Minibinder design against the HTLV-1 integrase catalytic domain

The target was the integrase catalytic domain of the human T-cell leukemia virus 1 Gag-Pro-Pol polyprotein: RGLLPNHIWQGDITHFKYKNTLYRLHVWVDTFSGAISATQKRKETSSEAISSLLQAIAQLGKPSYINTDNGPAYISQDFLSMCTSLAIRHTTHVPYNPTSSGLVERSNGILKTLLYKYFTDRPDLPMDNALSIALWTINHLNVLTHCHKTRWQLHHSPRLQPIPETHSLI

The starting design was a helical minibinder of 69 residues: QEVTLAEAEKYADSPDDPKMQAYRVIQDLKRQRAANPGTKKGKKPEKWIALLQEALAEQIAIRRAEMAQ

Modelled complex:
Amino acid sequence: RGLLPNHIWQGDITHFKYKNTLYRLHVWVDTFSGAISATQKRKETSSEAISSLLQAIAQLGKPSYINTDNGPAYISQDFLSMCTSLAIRHTTHVPYNPTSSGLVERSNGILKTLLYKYFTDRPDLPMDNALSIALWTINHLNVLTHCHKTRWQLHHSPRLQPIPETHSLI
Amino acid sequence: QEVTLAEAEKYADSPDDPKMQAYRVIQDLKRQRAANPGTKKGKKPEKWIALLQEALAEQIAIRRAEMAQ
Repeated sequence: RGLLPNHIWQGDITHFKYKNTLYRLHVWVDTFSGAISATQKRKETSSEAISSLLQAIAQLGKPSYINTDNGPAYISQDFLSMCTSLAIRHTTHVPYNPTSSGLVERSNGILKTLLYKYFTDRPDLPMDNALSIALWTINHLNVLTHCHKTRWQLHHSPRLQPIPETHSLI
Repeated sequence: QEVTLAEAEKYADSPDDPKMQAYRVIQDLKRQRAANPGTKKGKKPEKWIALLQEALAEQIAIRRAEMAQ
């Protein structure tokens, strides 16, 4: 849906249960590259949503737009004022958008599947380490079959440097 | 410890690299904080700056390790 990296992100909070602990995964997905940032938190407060967005910015860059549902974390005064301070346009819509929801749902599924596999192999792995490894694998190692590139390669696409207008055909 | 412009530029792959973008966001927040001194809500931008500085430092450390192989 985004026209280039860091145009439009989608945010979501999904649940992950492991060893009787319920984690909230605060997920941000770039709608152009598919690159994923996720942080685990115990709660779904606006403070945690703010922290998750700032961590995503350090990982992926600053988005022009973010799109979320109307969840309490995303509509709070604190979250909205931060978006204003960062010059990020925040849009909320009906909770379901088939195109955008499909990407976030697939991203959540891929992430959770890797986390379960890691914990099956290494039950003693700290959650933050498992999450970091999963994100690195998804963004940097997994090749997307339709384009033969990783999410990270798309996120740093040369299309961010358009052809100069001095070309004779322009 | 605070990430400097030189440090962010050293480990950025391009001017649009996420580390440079995060650095610029930090500077924008500092300017906004300076424009509103003495408000009790001034601590919120300080928290945002601190969180983003920590996240940026982590990303720089990852890139440094990659370059050293």

The site was a mostly helical surface of the target, where nonpolar Leu54, Ala58, Met82 and Leu86 lay among polar residues such as Asp78, Ser81 and Ser85, beside a loop carrying Gly61 and Lys62. All structures and binding outcomes described here were computed, and none was measured.

On the binder's second helix, Pro18 rested against target Gln59, Leu60, Gly61 and His156, Gln21 met the loop, Val25 and Leu29 covered target Leu86, and Gln32 hydrogen-bonded to target Ser85. On its third helix, Lys44 paired with target Asp78, while Trp48, Leu51 and Leu52 gathered around target Leu54. Farther along, binder Ala55 met target Gln55, and binder Gln59 lay against target Ala58 and Gln59. Mutations always refer to the binder.

The first candidate, Q59E, was a large predicted setback relative to the starting design. Glutamine had rested on target Ala58 and Gln59, but with glutamate the binder could not be placed reliably. The two side chains are similar in size, which points to the added charge as a liability in this particular sequence, although no dependable contacts were available to show why.

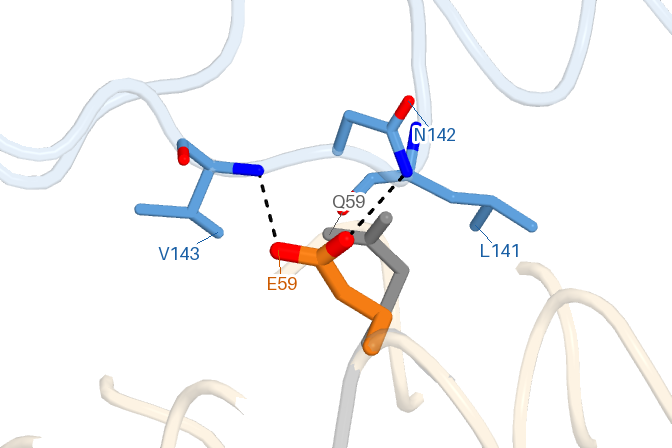
Q59E near target Leu141, Asn142 and Val143, with the old binder overlaid on the new pose, the old side chain gray, the new one orange and target residues blue. Dashes in these pictures mark polar contacts in a single prediction; a bond that most other predictions lack is treated as absent in the text.

A22I+V25Y likely made a much poorer binder than the running best. Ala22 had only grazed target Ile57 and Ala58, and Val25 had fitted against target Lys62 and Leu86. The mutant had no trustworthy binding arrangement. Both replacements were larger and may have crowded the second helix off the surface, but neither was tested alone.

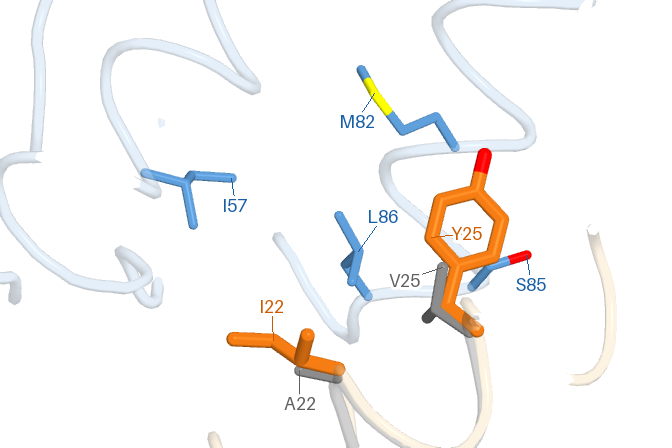
A22I+V25Y with target Ile57, Met82, Ser85 and Leu86, the old binder overlaid on the new pose.

Next came V25I+K44L, which greatly helped predicted binding and became the running best. Ile25 kept valine's contact with target Lys62, though not with Leu86 in this model. Leu44 gave up the lysine's salt bridge and only brushed target Asp78, while binder Ala22 settled onto target Ala58. A modest increase in aliphatic surface may have seated the helices better, but the share of each mutation remained unknown. Both were carried forward.

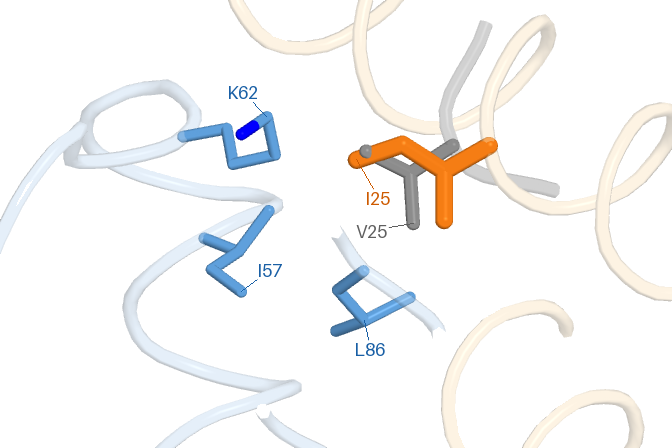
V25I with target Ile57, Lys62 and Leu86.

Once W48Y was made, the modelled interaction was severely undermined. In the running best, Trp48 lay against target Ser81, Met82 and Ser85. Tyrosine kept those neighbours, reached target Ile50 and hydrogen-bonded to the backbone of target Asp78 and Met82. Binder Lys47 gained a salt bridge to target Asp78 and binder Leu29 met target Ser85, but binder Gln32 lost its bond to that serine's side chain. The new contacts apparently did not make up for losing the broad indole ring or the Gln32 bond in this setting.

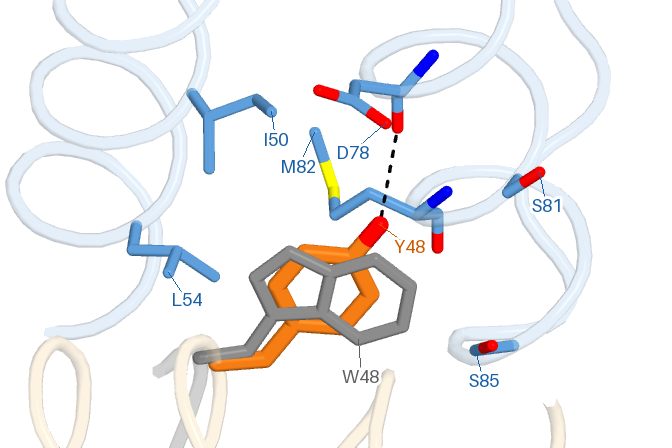
W48Y with target Ile50, Leu54, Asp78, Ser81, Met82 and Ser85.

The predicted affinity of I25D+W48V trailed that of the running best by a wide margin. Ile25 had leaned on target Lys62, and Trp48 on target Ser81, Met82 and Ser85, whereas the mutant found no convincing position. Aspartate put a charge in place of a nonpolar contact, and valine removed most of the tryptophan's surface. Either could have been responsible.

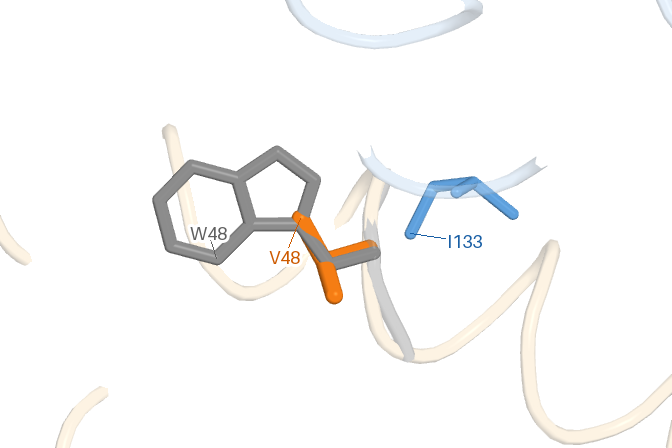
W48V with target Ile133, the old binder overlaid on the new pose.

Computed binding strength for A8V+Q59E seemed level with the running best, which was retained. Position 8, on the binder's first helix, made no lasting target contact as alanine or valine. Glu59 lay against target Ala58 and Gln59 as glutamine had, although binder Ala55 lost touch with target Gln55. Glutamate was therefore tolerated here, unlike in the starting design. The interface carrying V25I+K44L may have been more forgiving, but an effect of A8V could not be excluded.

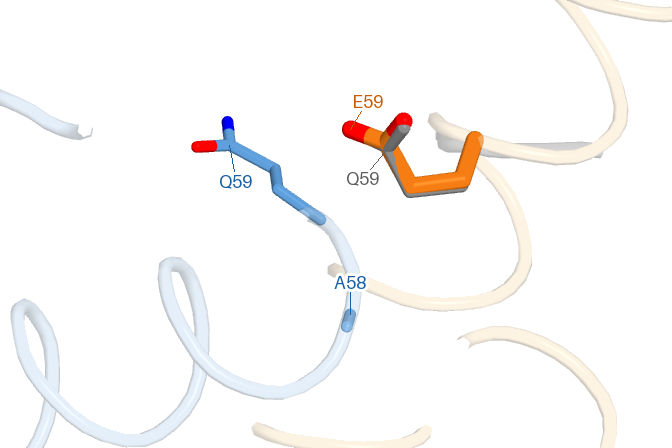
Q59E with target Ala58 and Gln59.

A6E+W48Y amounted to a major setback in the prediction. Position 6 had no stable target contact before or after. Tyr48 touched target Ile50 in place of the tryptophan's partners, Ser81, Met82 and Ser85. Binder Gln32 lost its hydrogen bonds to target Ser85, and binder Leu51 left target Leu54. New contacts formed from binder Leu29 and the Gly42 backbone to target Ser85, and from binder Leu44 to target Met82. Since W48Y alone had fared similarly on the same design, it was the likelier cause.

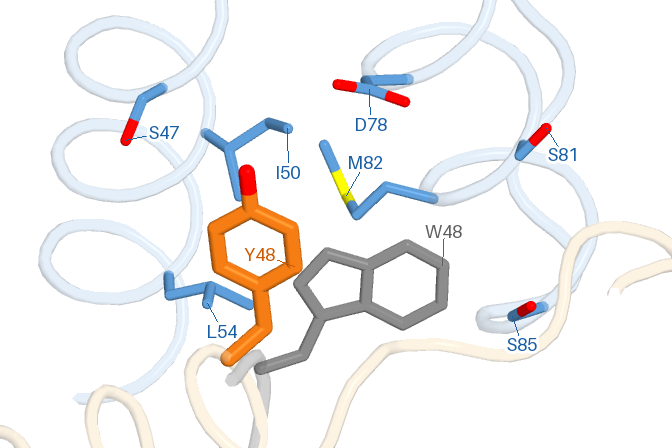
W48Y with target Ser47, Ile50, Leu54, Asp78, Ser81, Met82 and Ser85.

With Q21Y+L52W, the binder was expected to be far poorer than the running best. Gln21 had rested on target Gly61 and hydrogen-bonded to the backbone of target Lys62, while Leu52 had contacted target Leu54. No reliable complex emerged with the aromatic replacements. Tyrosine may have been unable to mimic the amide's bond, or tryptophan may have been too bulky for the leucine's place.

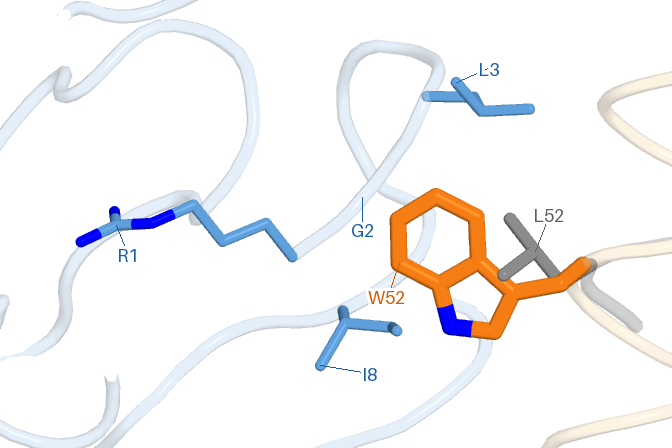
L52W with target Arg1, Gly2, Leu3 and Ile8, the old binder overlaid on the new pose.

The following candidate, Q59N, badly hurt predicted binding. Asparagine formed a hydrogen bond to the backbone of target Ala58 but gave up glutamine's packing against target Ala58 and Gln59. Binder Ala22 also came away from target Ala58. Asparagine carries the same amide on a chain one carbon shorter, so reach appeared to matter more here than the added bond.

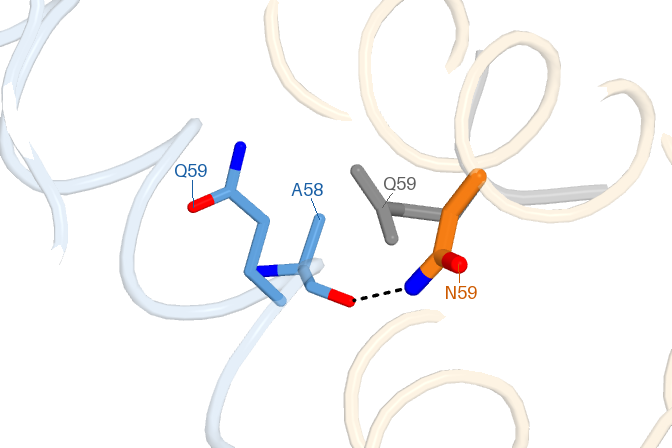
Q59N with target Ala58 and Gln59.

Once Y23W+K43R was introduced, the modelled interaction was slightly strengthened, and this candidate became the running best. Neither position engaged the target consistently before or after, so the contacts did not explain the small gain.

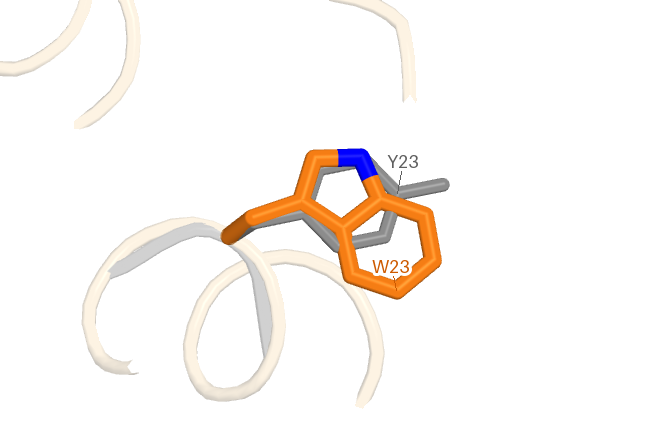
Y23W, with no target residue near enough to be drawn.

The predicted affinity conferred by P45Q exceeded that of the running best, and the mutation was carried forward. Proline had made no persistent target contact, whereas Gln45 hydrogen-bonded to target Ser85. Binder Lys40 also gained a salt bridge to target Asp78, and binder Leu44 closed against the same aspartate. Glutamine offered a polar partner for the serine hydroxyl, and removing proline's backbone constraint may have let this part of the third helix sit more favorably.

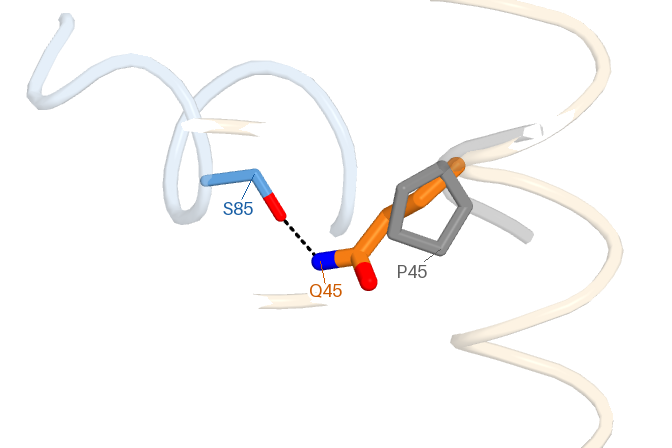
P45Q with target Ser85.

Computed binding strength for Q21E+A22F seemed far lower than for the running best. Gln21 had held the target loop at Gly61 and Lys62, and Ala22 had sat against target Ala58, but the mutant's placement was too uncertain to interpret. Glutamate lacks glutamine's side-chain hydrogen-bond donor, and phenylalanine needs much more room than alanine. Either was a plausible cause.

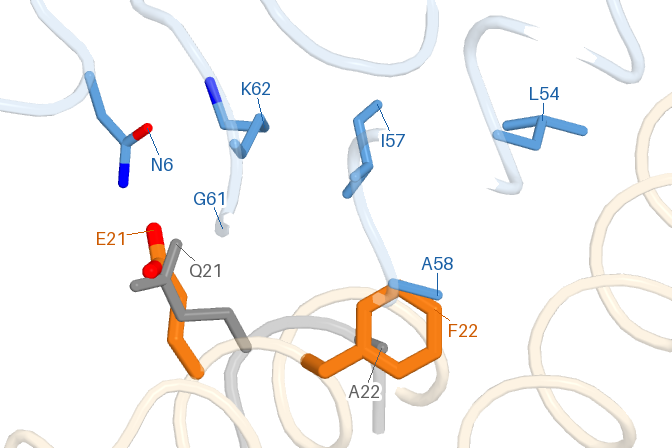
Q21E+A22F with target Asn6, Leu54, Ile57, Ala58, Gly61 and Lys62.

Q45L+W48Y came out as a neutral change in the prediction, and the running best stood. Leu45 lost glutamine's hydrogen bond and only skimmed target Ser85. Trp48 had contacted target Leu54, Ser81 and Met82, whereas Tyr48 contacted target Ile50 and Met82 and bonded to the backbone of Asp78 and Met82. Binder Leu29 gained target Ser85, but binder Ala22 and Ile25 left target Ala58 and Leu86, respectively, and binder Gln32 lost its bond to the serine's side chain. These contacts did not explain why tyrosine was now tolerated. Leu45 or the mutations adopted since the earlier W48Y candidates may have accommodated it.

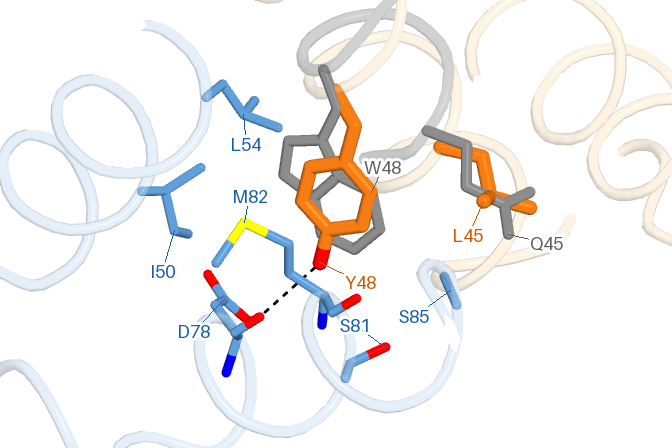
Q45L+W48Y with target Ile50, Leu54, Asp78, Ser81, Met82 and Ser85.

Q32S+L56H likely gave a poorer binder than the running best. Gln32 had lain against target Ser85 and bonded to its backbone and side chain, while Ser32 made no sustained contact. Position 56 remained at the fringe of target Ala58 as either leucine or histidine. Binder Gln45 lost its bond to target Ser85, and binder Ala22 and Ile25 lost their contacts with target Ala58 and Leu86. The shortened side chain at 32 was the more evident suspect, though it was not isolated.

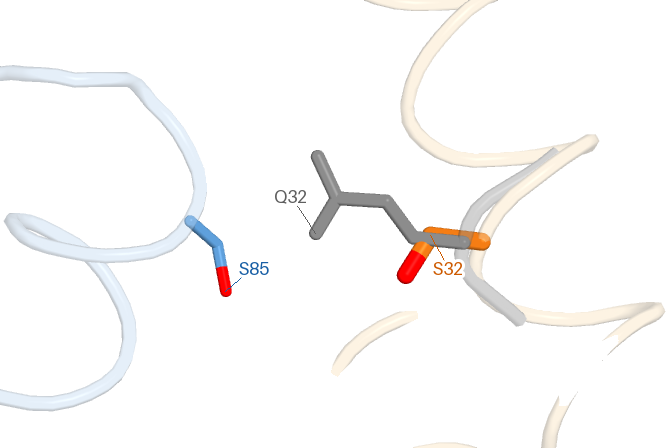
Q32S with target Ser85.

As for K41L, it left predicted binding essentially unchanged and was not adopted. Lysine and leucine both made only glancing contact with target Ser81 and Ser85, consistent with a peripheral position where charge mattered little.

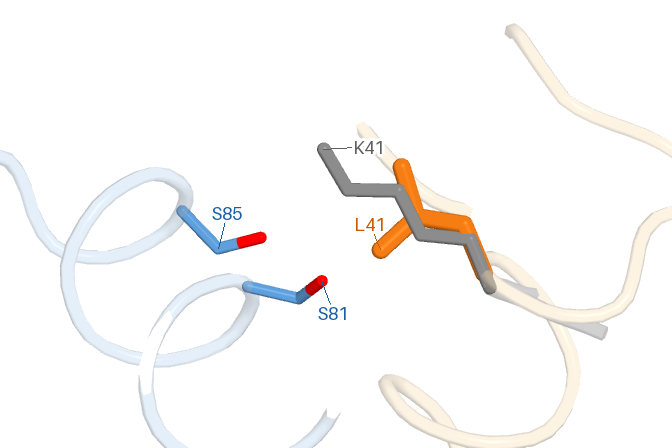
K41L with target Ser81 and Ser85.

The best design overall carried Y23W+V25I+K43R+K44L+P45Q and was predicted to bind far better than the start, with a confidently modelled interface: QEVTLAEAEKYADSPDDPKMQAWRIIQDLKRQRAANPGTKKGRLQEKWIALLQEALAEQIAIRRAEMAQ

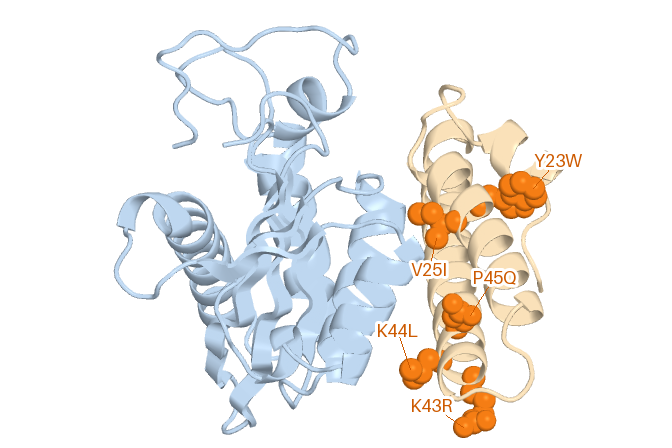
The final complex, with the target pale blue, the binder pale orange and side chains that differ from the start shown as orange spheres.

For this target, the predictions favored two helices combining nonpolar packing with polar side chains long enough to reach their partners. On the binder's second helix, that meant Pro18 and Gln21 at the target loop, a small Ala22 against target Ala58, aliphatic Ile25 and Leu29 over target Leu86, and Gln32 bonded to target Ser85. On the third, it meant Lys40 and Leu44 at target Asp78, glutamine in preference to proline at 45, a large aromatic Trp48 against target Leu54 and Met82, Leu51 and Leu52 around target Leu54, and Ala55 and Gln59 along target Gln55, Ala58 and Gln59.

The predictions argued against shortening binder Gln59, and tolerated Glu59 or Tyr48 only in certain sequences. On the weaker evidence of paired mutations, they also disfavored replacing Gln21, adding bulk at 22 or 52, placing tyrosine or aspartate at 25, and shrinking 32 or 48.